Tuning a nanobody against cold shock-like protein CspA

The starting design is a 126-residue nanobody, modelled with its CDR3 loop lying across a strand-built face of CspA, a cold shock-like protein from Pseudomonadota. Every structure and binding effect here comes from computation, with nothing measured. Numbering runs sequentially along each chain and follows no antibody scheme.

Target sequence: MQTETGIVKWFNNEKGYGFIKPDNGGKDLFAHHSDIIGTGFKSLEENQRVTFVVAEGQKGPQAKSIQAA

Starting nanobody: QVQLVESGGGLVQAGGSLRLSCAVSGRTSSIKGFGWFRQAPGKEREFVAGILRNGGDTYVADSAKGRFTISRDNAKNSVYLQMDSLKPEDTALYYCAADRENDLLAIMLADFTDYWGQGTQVTVSS

Co-folded model of the target and the binder:
């Protein structure tokens, strides 16, 4: 599995999801709070730099194992 | 506090056309996009078309591309789906949807959609 980088396009804290723009181009990636690595309240901020692994899910391409870069 | 009411469904022969309307009322200032979804018996609700409230960007699912057109009239608080060249496979309950996120990808996600209408039935006979 390859770790990739990108930036958070937006993240809705109330709904617990958002989208990430990968640095290498390609489709925006679905991001769910359950896929954020860490403890406590898991959220992301617009324009935050992140690392992740790309996977295919029921909602299309998604980011997993999301960490601040 | 947002209500969506669909109309315009009915029975039509294959090859025919229908125009669906969605009247949007209530506290609509936070709404950034609209969509149409459909659900056939025994199938999951699927995205058909979406439109951003500002800028007018649209996206139409591959199954409807070239045949269906989504549009809106902000002065009338209405969203439309023009359906041409209808096929029996288009038979479904059609739902209007509204979303607070200014992103067509968010509008496509049924599980996260903020507001739904009750649906209007479209039946296409062969």
């Amino acid at each position: 599995m390859q770790t990739e980088t990108g930036i958070v396009k937006w993240f809705n804290n109330e709904k617990g999801y958002g989208f990430i723009k990968p640095d290498n181009g390609g489709k925006d990636l679905f991001a769910h709070h359950s896929d954020i690595i860490g403890t406590g309240f898991k959220s992301l901020e617009e324009n935050q730099r992140v690392t992740f692994v790309v996977a295919e899910g029921q909602k299309g391409p998604q980011a997993k194992s999301i960490q601040a870069a | 506090q947002v209500q969506l009411v669909e109309s315009g469904g009915g029975l039509v022969q294959a090859g025919g056309s229908l125009r669906l309307s969605c009247a949007v009322s209530g506290r609509t200032s936070s709404i950034k996009g609209f969509g149409w979804f459909r659900q056939a018996p025994g199938k999951e609700r699927e995205f058909v078309a979406g439109i951003l409230r500002n800028g007018g960007d649209t996206y139409v699912a591959d199954s409807a591309k070239g045949r269906f057109t989504i549009s809106r009239d902000n002065a009338k608080n209405s969203v439309y789906l023009q359906m041409d060249s209808l096929k029996p496979e288009d038979t479904a309950l059609y739902y209007c949807a509204a979303d607070r996120e200014n992103d067509l990808l968010a509008i496509m996600l049924a599980d996260f959609t903020d507001y739904w209408g009750q649906g209007t039935q479209v039946t296409v006979s062969s």

The binder's L105, A106, L109 and F112 cover an aromatic patch made of the target's W10, Y17, F19 and F30. Around it, the binder's D99 and D114 form salt bridges with target K15, D103 with target K9, and D111 with target K59, while binder E101 rests on target W10 and hydrogen bonds to target N12. Each round mutates the parent sequence, meaning the best design so far. Mutated positions are always the binder's and lie in CDR3 unless noted.

Round 1 is L105->I, which is predicted to weaken the association greatly relative to the parent sequence. The leucine sits against target F19 and D28, and the variant has no reliable pose. Isoleucine is just as hydrophobic but branches nearer the backbone, so shape may matter here.

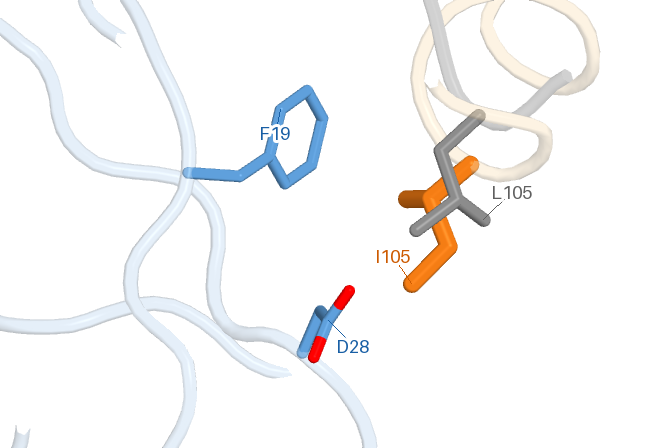
L105->I beside target F19 and D28, with the old side chain gray, the new one orange and target residues blue. Here and below, any dashes link polar atoms that lie close in one sampled model; the text counts only contacts that most of the models share.

Round 2 combines D99->N, D103->E, L109->M and F112->E, and its modelled binding falls far short of the parent's. No dependable placement emerges. The phenylalanine lay against target K15, Y17, F30 and K59, so a charge there plausibly suits the aromatic patch poorly, though any of the four mutations could contribute.

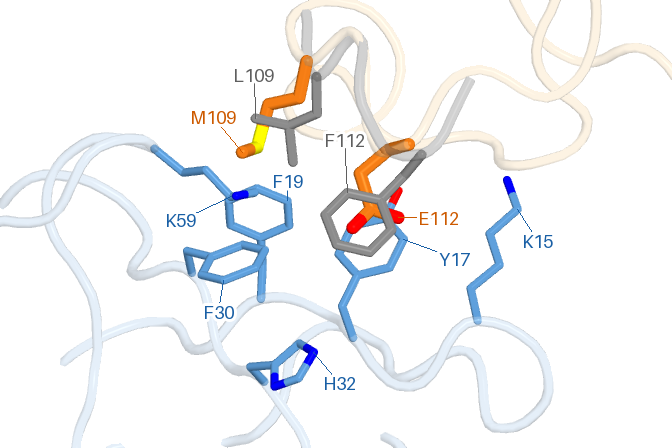
F112->E and L109->M overlaid on the parent's pose, near target Y17, F19 and F30.

If the binder takes D99->Y, L105->V, L109->D and D111->L in round 3, the complex is expected to form far less readily. The pose becomes uncertain. This set removes acidic partners of target K15 and K59 and puts a carboxylate where L109 covered target Y17, F19 and F30, where it would probably be costly to bury.

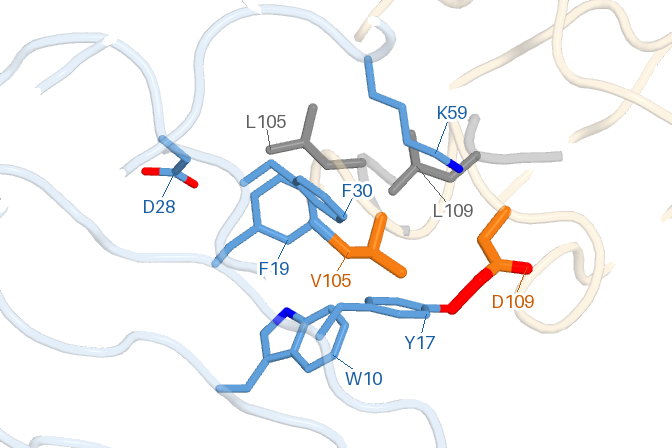
L109->D and L105->V near target Y17, F19, D28 and F30.

Round 4 brings R100->Y, E101->Y, L109->T and F112->H, which together weaken the predicted association sharply. R100 only grazed target E14, but E101 held a hydrogen bond to target N12, and the other two mutations make the central contacts more polar. Without a trustworthy pose, those possible costs cannot be separated.

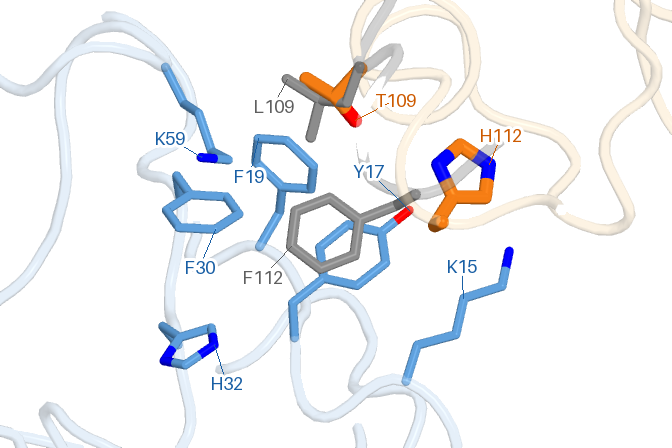
F112->H and L109->T overlaid on the parent's pose, near target Y17, F19 and F30.

The round 5 variant, with E101->D, L105->Y, L109->V and F112->L, is computed to underperform the parent by a wide margin. It finds no convincing placement. Three side chains get smaller while the one facing target F19 grows, so broadly similar chemistry may not make up for altered shape.

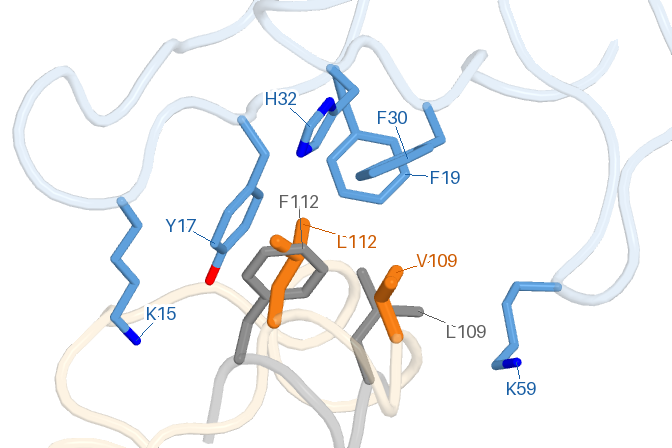
F112->L and L109->V near target K15, Y17, F19 and F30.

With A106->G in round 6, the complex is predicted to form much less readily. The alanine's methyl touches target W10, and the glycine variant has no settled pose. Losing that small contact, loosening the loop, or both could explain it.

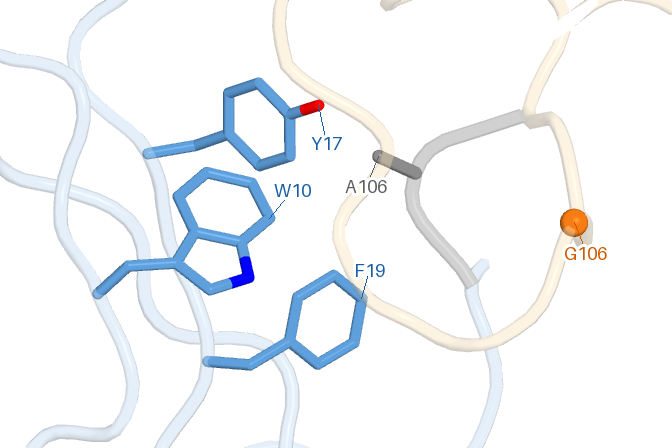
A106->G overlaid on the parent's pose, near target W10, Y17 and F19.

Round 7 tests F112->L alone, and it greatly weakens the modelled association. The contacts with target K15, Y17, F30 and K59 give way to an uncertain pose. Leucine keeps the hydrophobic character, which suggests that this site wants a broad, flat ring. It also shows that one of round 5's mutations is enough for a large predicted loss.

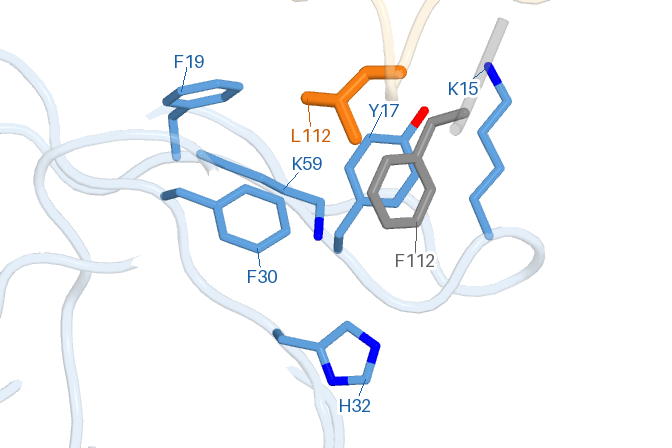
F112->L beside target K15, Y17, F30 and K59.

In round 8, the L105->R variant trails the parent badly in predicted binding. This one does have a defined pose: arginine still lies against target F19 and trades packing on target D28 for a hydrogen bond to its backbone. The new bond may not repay the cost of bringing a charged group up to an aromatic patch.

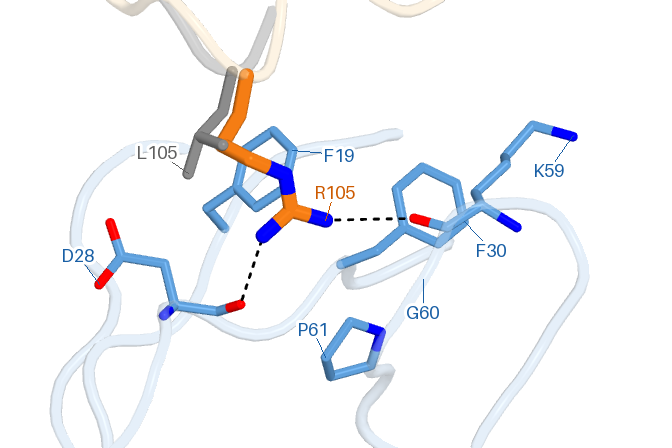
L105->R beside target F19, D28 and F30.

Round 9 makes D114->W, and the complex is expected to form far less readily. The aspartate paired with target K15, and the variant cannot be placed with confidence. Tryptophan removes the charge and adds considerable bulk, and either could be responsible.

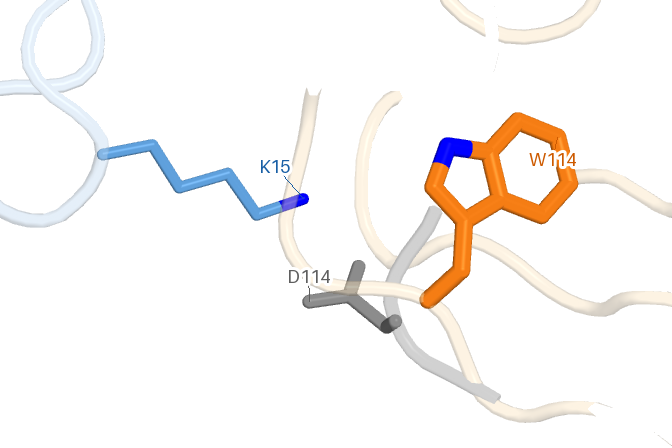
D114->W overlaid on the parent's pose, beside target K15.

Round 10 is L105->F, which weakens the computed association severely. A ring might seem a natural partner for target F19, yet no reliable pose results. The space that leucine occupies beside target F19 and D28 may not accommodate something larger and stiffer.

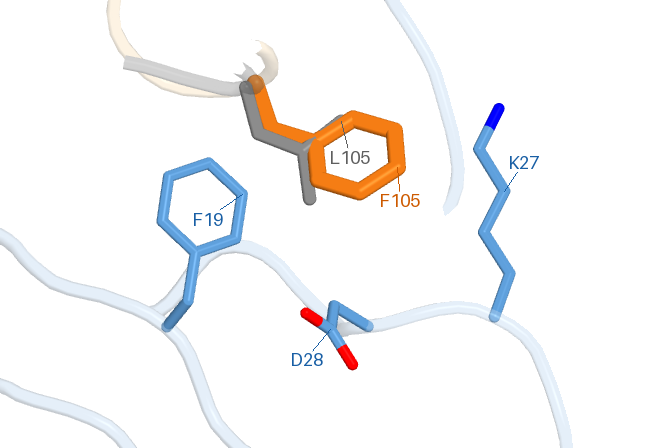
L105->F beside target F19, K27 and D28.

The round 11 variant carries D99->E, L105->Y, L109->D and D111->S, and its predicted binding is far below the parent's. Its placement is unresolved. It gives up the binder's salt bridge to target K59 while putting a ring at 105 and a charge at 109, so several explanations are open.

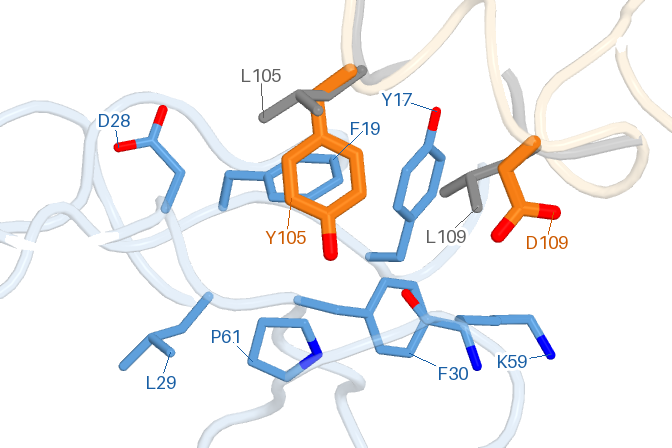
L105->Y and L109->D overlaid on the parent's pose, near target Y17, F19, D28 and F30.

Given G55->S in CDR2 and F112->Y in round 12, the complex is predicted to form more readily, and this becomes the parent sequence. Tyrosine keeps the backbone hydrogen bond to target K15 and the packing against target K15, Y17, F30 and K59, consistent with a preference for a six-membered ring. Position 55 has no lasting target contact either way. The contacts at these positions do not explain the gain, and neither mutation can be credited alone.

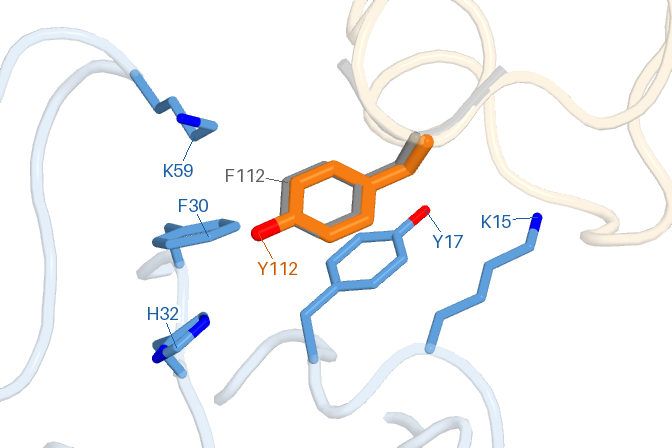
F112->Y beside target K15, Y17, F30 and K59.

Round 13 tries L105->V, which greatly weakens the predicted association relative to the new parent. Valine still reaches target F19 but loses target D28. Together with isoleucine, arginine and phenylalanine, this points to a site that fits leucine's particular length and branching.

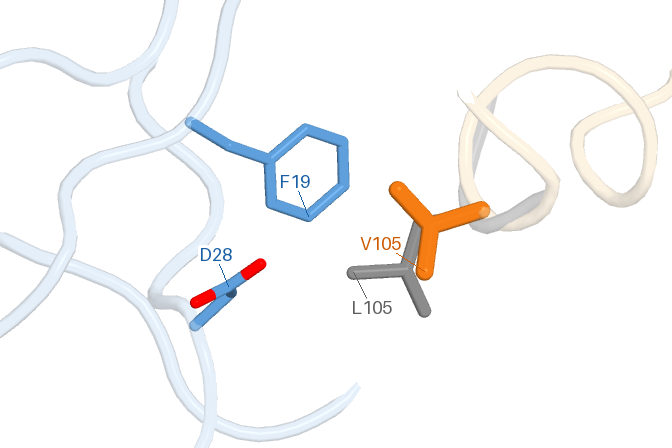
L105->V beside target F19 and D28.

The round 14 variant, with T58->S in CDR2 plus R100->K, M108->Q and D111->E, outperforms the parent in modelled binding, and all four mutations carry forward. Glutamate preserves the salt bridge to target K59, while positions 58 and 108 make no steady contact before or after. In the parent, R100 paired with target E14 but also sat near the like-charged target K15, and lysine does neither. Binder D99 also loses its salt bridge to target K15. Relief of repulsion might help, but the contacts offer no clear explanation.

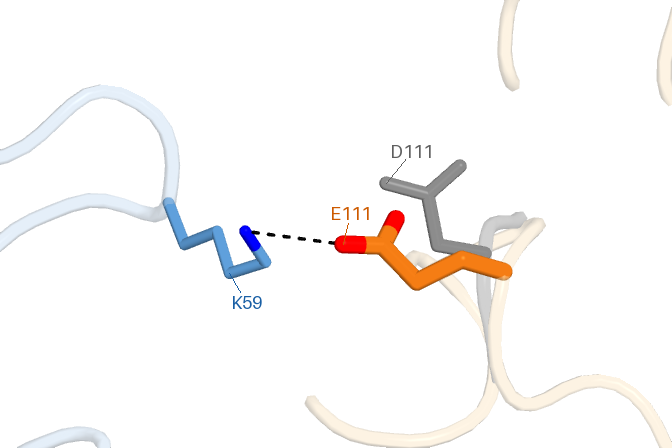
D111->E beside target K59.

If the binder undergoes D103->N in round 15, the complex is expected to form much less readily. The aspartate forms a salt bridge with target K9 and both hydrogen bonds to and rests against target W10. Asparagine is nearly the same size, yet leaves no dependable pose. The negative charge therefore seems worth having, even with the acidic target D28 close by.

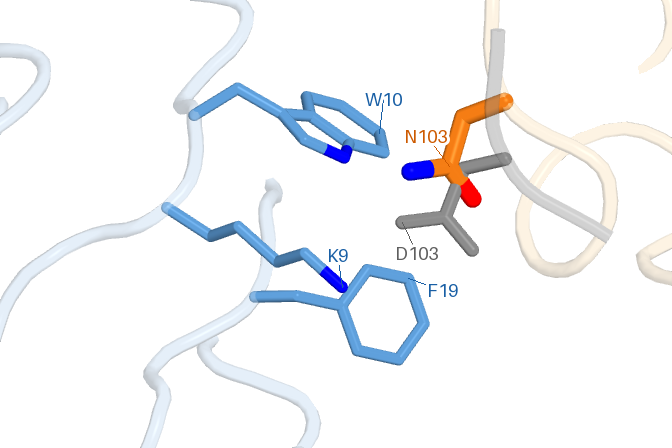
D103->N beside target K9, W10 and F19.

Round 16 combines E101->D, D103->V, A106->R and Y112->T, greatly weakening the computed association. The pose is again uncertain. Three of these positions touched target W10, and the fourth supplied the ring against target Y17 and F30, so both ends of the patch change at once and no single cause stands out.

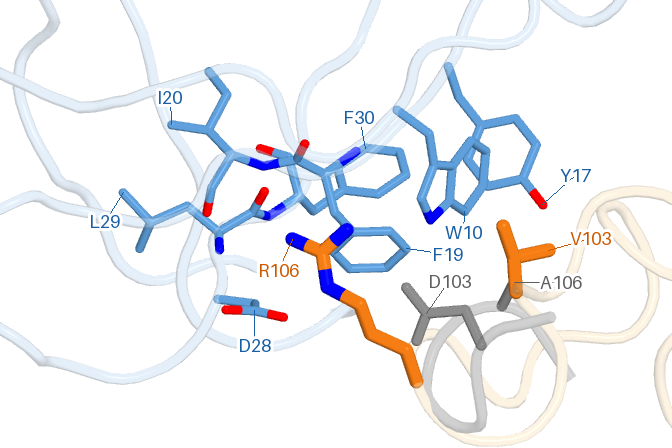
A106->R and D103->V overlaid on the parent's pose, near target W10, Y17, F19 and D28.

In round 17, the D103->Y variant falls far behind the parent in predicted binding, with no credible placement. Tyrosine could in principle stack on target W10, but like asparagine it cannot form a salt bridge with target K9. That shared loss supports a need for the charge, though bulk may add to the cost.

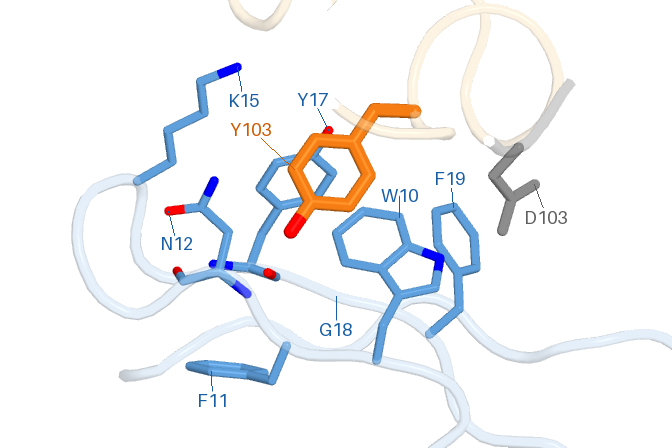
D103->Y overlaid on the parent's pose, near target W10, N12 and Y17.

With D99->L in round 18, the complex is predicted to form more readily, and the variant becomes the parent. By this stage the aspartate only brushes target K15, and leucine makes similarly light contact with target K15 and Y17. The larger change is at binder E101, which gains packing and a salt bridge with target K15 and a hydrogen bond to target Y17. Removing a neighbouring negative charge may let that glutamate settle in.

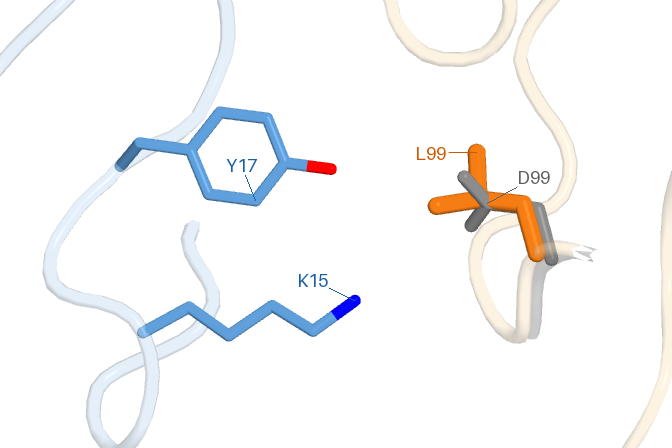
D99->L beside target K15 and Y17.

Round 19 introduces G33->A in CDR1, N54->R in CDR2, N102->D and A110->P, and the predicted association weakens greatly. None of the original residues holds a steady target contact, yet the variant has no reliable pose. The effect may be indirect, for example through proline restricting the CDR3 backbone, but no mutation is tested separately.

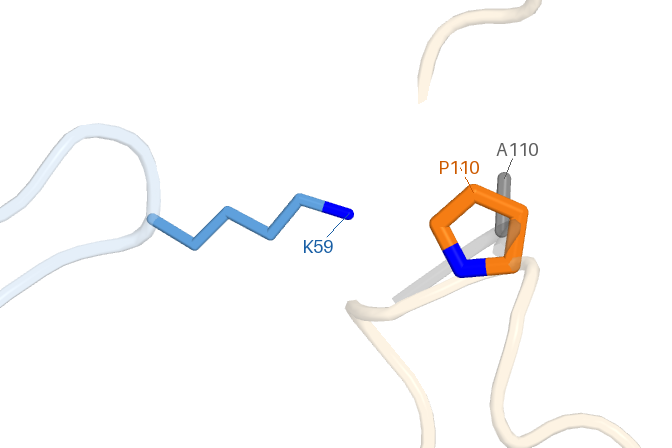
A110->P near target K59.

The best design overall is the round 18 variant, carrying G55->S, T58->S, D99->L, R100->K, M108->Q, D111->E and F112->Y. It is predicted to bind far better than the starting design, with a confidently modelled interface.

Final nanobody: QVQLVESGGGLVQAGGSLRLSCAVSGRTSSIKGFGWFRQAPGKEREFVAGILRNSGDSYVADSAKGRFTISRDNAKNSVYLQMDSLKPEDTALYYCAALKENDLLAIQLAEYTDYWGQGTQVTVSS

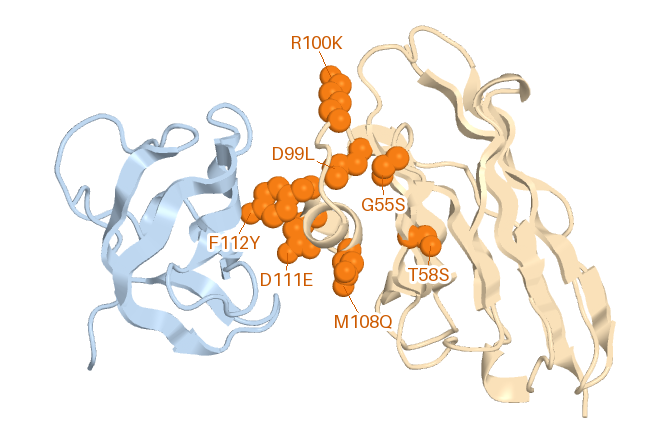
The final complex, with the target pale blue, the binder pale orange and side chains that differ from the start shown as orange spheres.

For this target, the predictions favor closely fitted cover for the aromatic patch. On the binder, that means leucine at 105 against target F19 and D28, alanine at 106 against target W10 and Y17, and a ring at 112 against target K15, Y17 and F30, with tyrosine in the best design. Leucine at 109 lies against target Y17, F30 and K59 and looks worth keeping, although it was only ever replaced alongside other mutations.

Around the patch, they favor acidic binder residues facing the target's lysines: D103 for K9, E101 and D114 for K15, and glutamate or aspartate at 111 for K59. An extra acid is not automatically useful, since leucine does better at 99 once the aspartate's salt bridge has gone. The changes to avoid are reshaping L105, trimming A106 to glycine, dropping the ring at 112, neutralizing D103 and swapping D114 for a bulky uncharged residue. Even positions that do not touch the target deserve care, as they may support the loop that does.